Biochemist: The target is a PEP-CTERM sorting domain-containing protein from Cyanobacteriota: MMNSTLVRHSTLLAGVVTAISLSILTDTANAATIVNGGFETGNFSGWTLVNQPGGSGNWFVTSGSVSPQSAHSIPLPTEGTKFAVTDQSGPGSHVLFQDISLEAGFQHILSFNWIAENWDGRGLFNPGTMNQNTRPNQQFRIDLVPVGFTNWFAPSSSAGILTNILAPVAQNAPVNQWNNLTFDLTPWAGSTVRLAFREVDNQWFFNAGVDQVKIASTPVSVPEPNSTLGLFVLGSLGIGAIAKRKLNKKNQDDNLN

The starting minibinder is: SSRERRRLLIRQLAQLIARFRRFMDSVDDSDDPDYVADFIEQFDRQFGEVLRKLAEVMAEDDD

A model of the two together, with the target as the first chain:
């Protein structure tokens, strides 16, 4: 007759190992996703557009070479056949955004390619707002904002943002060429955030471009298991197995007689 | 082709004129005169350059 106490301890240990194993297995799926980050759908599926009322222009999906509205020279896409670009024939302020859910327990690295095409040669004008009616104004910036944020054209461009990802492009920035940027979104893991590409222009022709918006998510490294705790668990299992084997052998000898 | 280049340059002239008209229609006494002057200078320079390019394309077509 097997000892009921020993059977209960074995069942408890197996339950704990199973629970730990299941927790580890559930950490691997769908940590974060950018929908249509390369714009290869040919439209803004997955994205939301907001334009300041009373202005000109928009964000467009384009194949490059000639800008969609002002007919200015723009580059080709960095990859694939399409990218997102702003264009306007007069004052305009334009937002392209997507809400991103960031799974807890993962490192989340955002990456994208960006360009600012400045046609007047005098650099860009940042009066501290993305409002098309404050002159002179000509900027491209990328911000992380709370979900539900709508205050795009307020007197202060940074009011209510979580963080600035791309500072407003200035005269000394690498304009008129594609640039790559990576940004660590891990501080916001466990929440949903709004990634926003913001362009304003009320001066000379200006085109902001974005391509290959991606997020790479990897599990946060689990601290090395407590070697002492691991040794206790392995030792306990080993001691239990030895004791169980000795108890079973003793019980078997008693029963055979 | 020279036909495609000519069409693009004509479109660029139209866009330059449209941008200039929208800017000048919005100018009032509160605007800094230096910024208004800068805008007019940009228009003059770029409009002239596109006209020059168009003349070159049309001369190529005559050959």
């Amino acid at each position: 007759m097997m000892n009921s106490t020993l059977v209960r301890h074995s069942t408890l240990l197996a339950g704990v190992v199973t629970a730990i194993s299941l927790s580890i297995l559930t950490d691997t799926a769908n940590a974060a996703t950018i929908v249509n980050g390369g714009f290869e759908t040919g439209n803004f599926s997955g994205w939301t557009l907001v334009n300041q009322p009373g202005g000109s222009g928009n964000w467009f999906v384009t194949s490059g070479s000639v800008s969609p509205q002002s007919a200015h020279s723009i580059p080709l896409p960095t990859e694939g056949t399409k990218f997102a670009v702003t264009d306007q024939s007069g004052p305009g302020s334009h937002v392209l955004f997507q809400d991103i859910s960031l799974e807890a327990g993962f490192q989340h690295i955002l990456s994208f390619n960006w360009i600012a095409e400045n046609w007047d040669g005098r650099g860009l004008f940042n009066p501290g707002t993305m409002n098309q009616n404050t002159r002179p104004n000509q900027q491209f910036r990328i911000d992380l904002v709370p979900v539900g944020f709508t205050n795009w054209f307020a007197p202060s461009s940074s009011a209510g943002i979580l963080t600035n990802i791309l500072a407003p492009v200035a005269q000394n920035a690498p304009v008129n060429q594609w640039n790559n940027l990576t940004f660590d979104l891990t501080p916001w893991a466990g929440s949903t955030v709004r990634l926003a590409f913001r362009e304003v222009d009320n001066q000379w022709f200006f085109n902001a471009g974005v391509d290959q918006v991606k997020i790479a998510s990897t599990p946060v490294s689990v601290p090395e298991p407590n070697s002492t705790l691991g040794l206790f668990v392995l030792g306990s299992l080993g001691i239990g197995a030895i004791a169980k084997r000795k108890l079973n052998k003793k019980n078997q000898d008693d029963n055979l007689n | 082709s020279s036909r495609e280049r000519r069409r693009l340059l004509i479109r660029q002239l139209a866009q330059l004129i449209a941008r200039f008209r929208r800017f000048m229609d919005s100018v009032d006494d509160s605007d800094d005169p230096d910024y208004v002057a800068d805008f007019i200078e940009q228009f003059d320079r770029q409009f002239g350059e596109v006209l020059r390019k168009l003349a070159e394309v049309m001369a190529e077509d005559d050959d």

Structural biologist: Every structure and effect on binding here is computed, not measured.

Biochemist: What happens with tyrosine in place of Phe43, in the binder's second helix?

Structural biologist: Predicted affinity is essentially unchanged. Either ring rests against the target's Trp204, and the added hydroxyl finds no partner on the target. The starting design remains the reference.

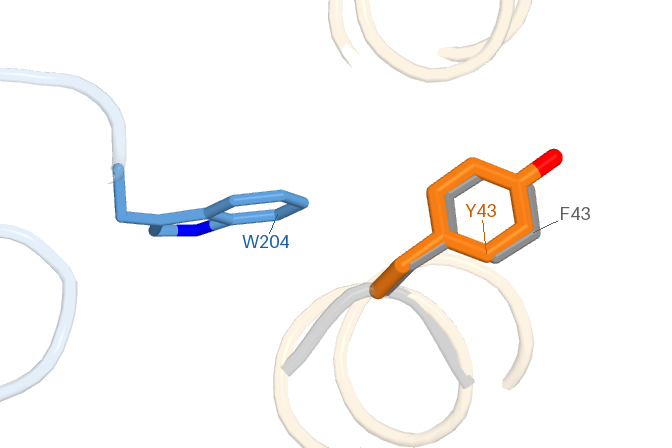
Tyrosine in place of Phe43 beside target Trp204, with the old side chain gray, the new one orange and target residues blue. These views use one predicted model apiece and draw its polar contacts as dashes; the discussion ignores those that don't recur across predictions.

Biochemist: And tryptophan in place of Arg19, in the first helix?

Structural biologist: Predicted affinity increases greatly, making this candidate the reference. Arginine forms a salt bridge with target Asp201 and hydrogen bonds to the backbone of Gln88, Ser89, Gly90's neighbors Gln203 and Trp204. Tryptophan gives up the salt bridge but lies against target Gln88 through Gly90 and Asp201 through Phe205, with a backbone hydrogen bond to Ser89. Filling this site with a broad ring apparently outweighs pairing its charge.

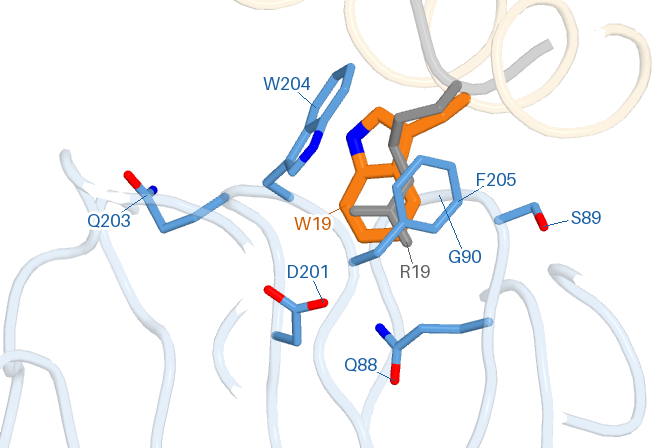
Tryptophan in place of Arg19, among target residues including Ser89, Asp201, Trp204 and Phe205.

Biochemist: How does lysine in place of the binder's Phe43 fare?

Structural biologist: It is predicted to destabilize the complex, so phenylalanine stays. Lysine still touches target Trp204 and adds a salt bridge to Asp120, while binder Gln42 loses contact with Trp204. Since tyrosine is tolerated, an aromatic ring probably suits that tryptophan better than a flexible, charged chain.

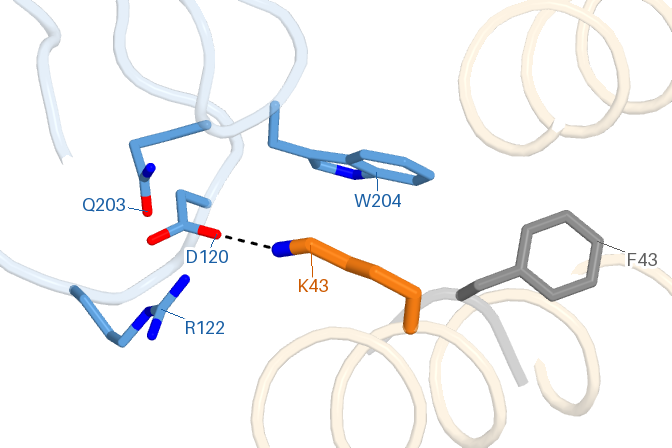
Lysine in place of Phe43, near target Asp120 and Trp204.

Biochemist: What about leucine in place of Ala18, in the first helix?

Structural biologist: No real change in affinity is expected. Both residues only graze target Ser89, so the extra bulk seems to have little to cover. The reference keeps alanine.

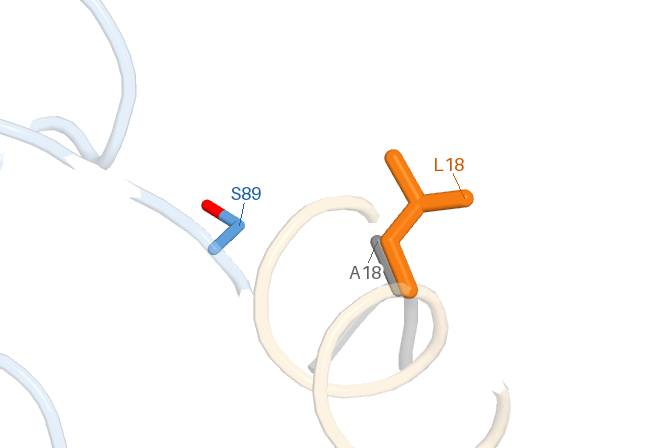
Leucine in place of Ala18, near target Ser89.

Biochemist: Earlier in that helix, what does lysine in place of Arg11 do?

Structural biologist: Predicted affinity holds steady, and arginine stays. The hydrogen bond to the target's backbone moves from Ser67 to Pro68, and lysine touches Gln69 as well as Ala71. This loop seems to accept either long, positive side chain.

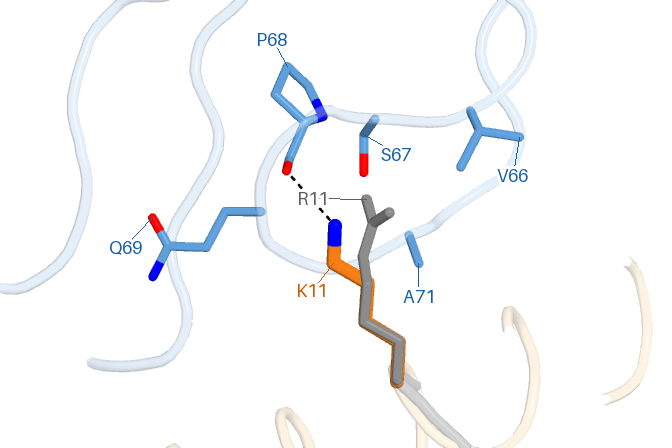
Lysine in place of Arg11, along the target loop from Val66 to Ala71.

Biochemist: And leucine in place of Tyr35, in the second helix?

Structural biologist: That is expected to enhance affinity, and it joins the reference. Tyrosine contacts target Pro136 and Gln203, hydrogen bonding to the latter, while leucine keeps only Pro136. A smaller nonpolar group may sit more comfortably against the proline, but the contacts alone don't explain the gain.

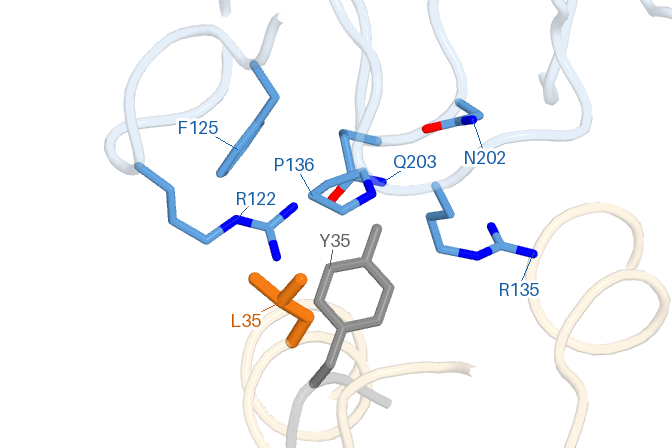
Leucine in place of Tyr35, near target Pro136 and Gln203.

Biochemist: What comes of lysine in place of Gln15, in the first helix?

Structural biologist: Predicted affinity decreases sharply, so glutamine is retained. It nestles among target Gln69, Ser70, Ser89 and Phe205 and hydrogen bonds to Ser89. With lysine, the binder has no reliable predicted placement, so the new contacts are unknown. A neutral amide plausibly fits this uncharged site better than a positive charge.

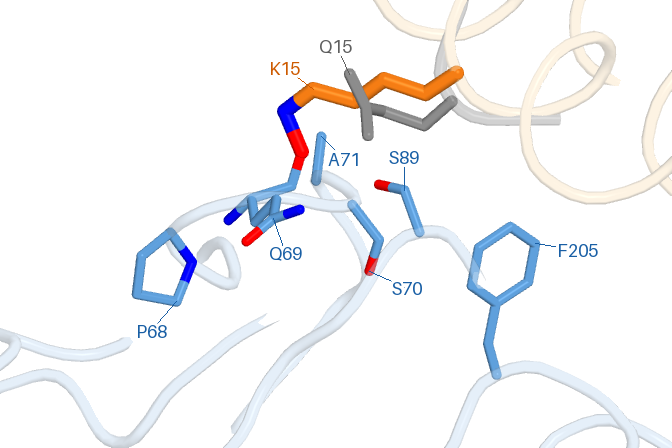
Lysine in place of Gln15, with target Gln69, Ser70, Ser89 and Phe205.

Biochemist: What about leucine in place of Ala18, now that the binder carries Leu35?

Structural biologist: Again, predicted affinity hardly moves. Leucine, like alanine, merely brushes target Ser89, and the reference stands.

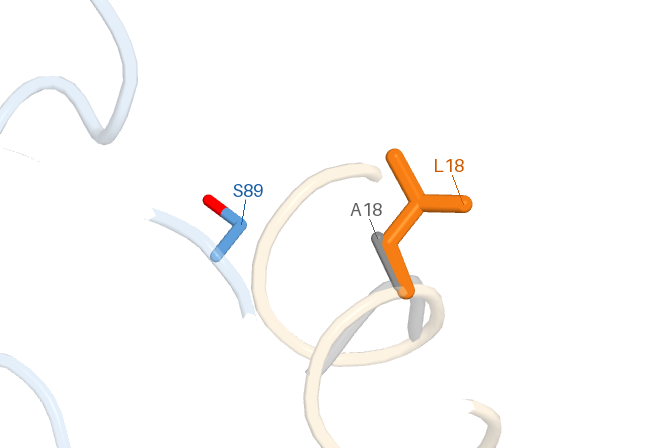
Leucine in place of Ala18, beside target Ser89.

Biochemist: Suppose the first helix takes both alanine in place of Leu16 and aspartate in place of Ala18?

Structural biologist: The pair is predicted to stabilize the complex, and both carry forward. Ala16 contacts target Trp204 and Phe205, as leucine does, and Asp18 still only skims Ser89. Elsewhere, binder Gln15 and Arg22 gain hydrogen bonds to target Gln69 and Ser89 respectively, and binder Phe23 reaches target Asn202, while binder Arg11 loses its bond to Ser67. The helix may settle differently, but neither mutation can be credited alone.

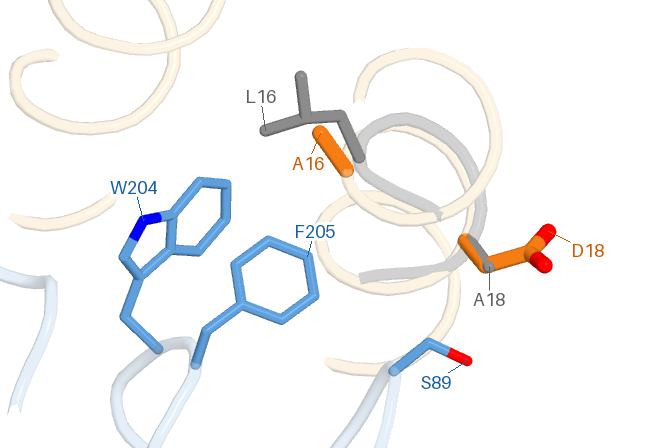
Alanine in place of Leu16 and aspartate in place of Ala18, with target Ser89, Trp204 and Phe205.

Biochemist: Further along that helix, what about isoleucine in place of Phe23?

Structural biologist: Affinity is expected to stay about level, so phenylalanine remains. Its ring contacts target Arg135 and Asn202, whereas isoleucine touches Pro91. Neither arrangement appears to have an advantage.

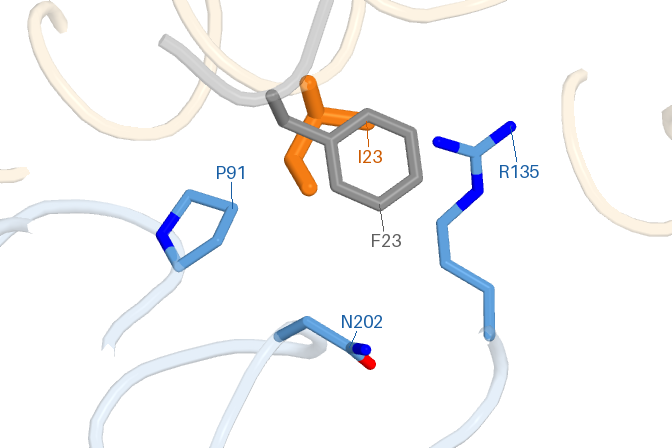
Isoleucine in place of Phe23, among target Pro91, Arg135 and Asn202.

Biochemist: And proline in place of Ser26, near that helix's end?

Structural biologist: This is expected to reduce affinity severely, and the reference keeps serine. Serine hydrogen bonds to target Arg135 through both side chain and backbone, while proline makes no lasting target contact. Binder Gln15 and Trp19 also lose hydrogen bonds, to target Gln69 and Gln88. Proline lacks a hydroxyl and tends to distort helices, which could explain both the local and the distant losses.

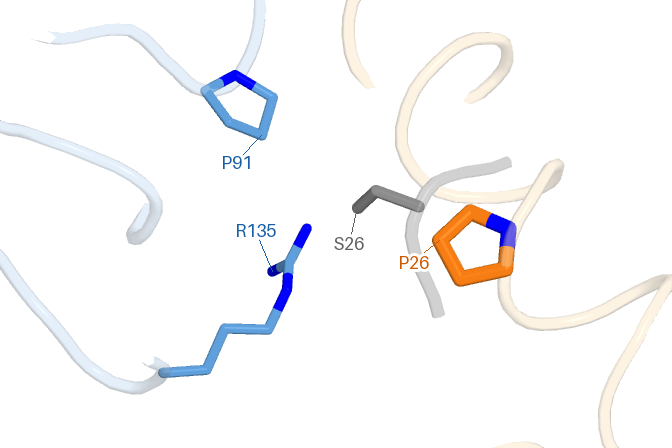
Proline in place of Ser26, near target Pro91 and Arg135.

Biochemist: How about valine in place of the binder's Leu35?

Structural biologist: Predicted stability is much the same, and leucine stays. Both touch target Pro136, consistent with a modest aliphatic group being enough. Binder Phe39 and Gln42 gain contacts with target Gln203, perhaps offsetting hydrogen bonds lost by binder Ser26 and Gln46.

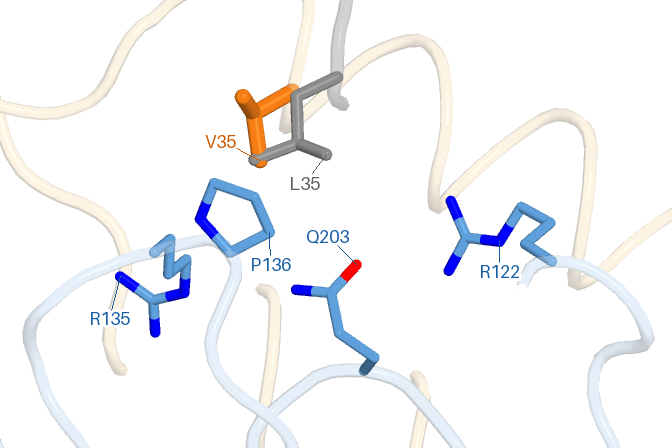
Valine in place of Leu35, near target Pro136 and Gln203.

Biochemist: What does isoleucine in place of Gln42 do in the second helix?

Structural biologist: Predicted affinity increases, and this candidate becomes the reference. Glutamine lies against target Asp120 and Trp204, and isoleucine keeps both while adding Arg122. A nonpolar side chain probably suits the tryptophan ring and the hydrocarbon stem of the arginine. The gain comes despite binder Phe23 losing contact with target Arg135 and Asn202.

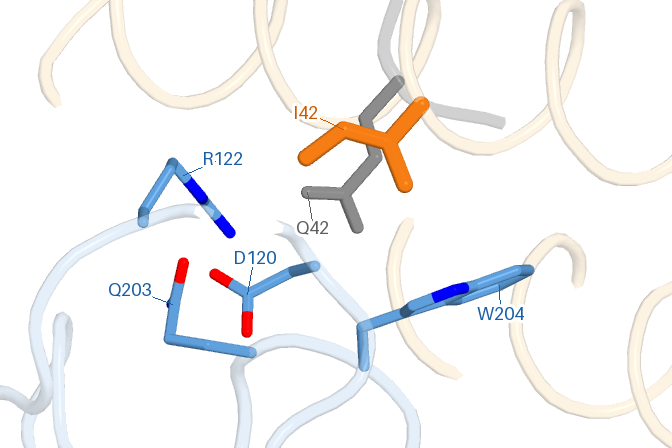
Isoleucine in place of Gln42, with target Asp120, Arg122 and Trp204.

Biochemist: And isoleucine in place of the binder's Arg11?

Structural biologist: The effect on predicted affinity is negligible, so arginine remains. In this reference it just rests on target Ala71, and isoleucine touches both that residue and Ser70. The positive charge seems dispensable.

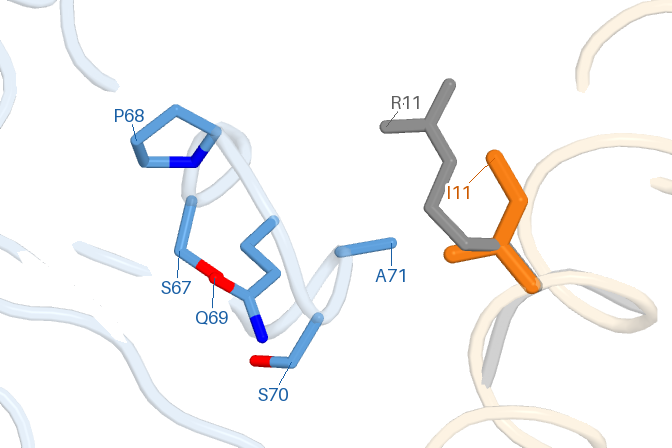
Isoleucine in place of Arg11, near target Ser70 and Ala71.

Biochemist: What about methionine in place of Arg11, together with alanine in place of Arg45 in the second helix?

Structural biologist: The complex is predicted to be about as stable, and neither mutation is kept. Methionine preserves the contact with target Ala71, while alanine gives up only a glancing touch on target Asp120. Neither arginine appears to contribute much.

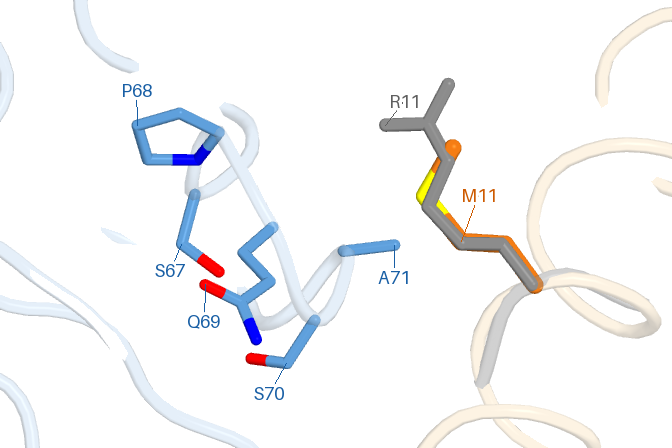
Methionine in place of Arg11, along the target loop from Ser67 to Ala71.

Biochemist: Which design is best overall?

Structural biologist: The one carrying Ala16, Asp18, Trp19, Leu35 and Ile42. Its predicted affinity is far above that of the start, and its interface is modelled with confidence. Its sequence is: SSRERRRLLIRQLAQAIDWFRRFMDSVDDSDDPDLVADFIEIFDRQFGEVLRKLAEVMAEDDD

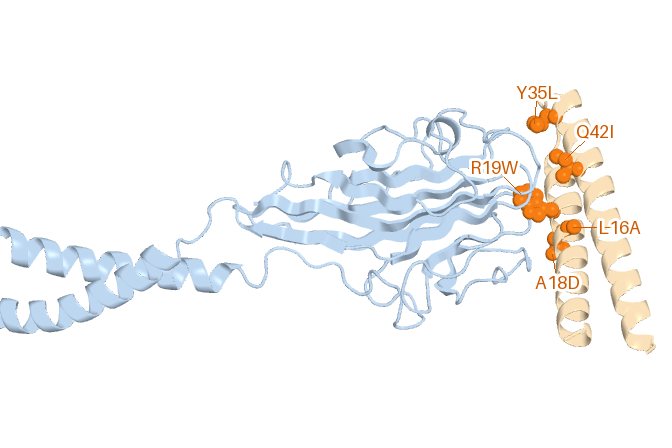
The whole final complex, with the target pale blue, the binder pale orange and side chains that differ from the start as orange spheres.

Biochemist: So what does this target want from a binder?

Structural biologist: The predictions favor nonpolar coverage around target Trp204 and Phe205. Above all, that means tryptophan at binder position 19, supported by an aromatic ring at 43 and isoleucine at 42. At 35, they prefer a modest aliphatic side chain against target Pro136. Alanine at 16 and aspartate at 18 are favored as a pair.

They also favor keeping the binder's polar anchors: Gln15 between the target loops bearing Gln69 and Ser89, and Ser26 at target Arg135. Binder positions 11, 18 and 23 look tolerant of the changes tried. The substitutions to avoid are lysine at 15 or 43 and proline at 26. Salt bridges alone are a poor guide, since a favored candidate loses one at position 19 and a disfavored one gains one at 43.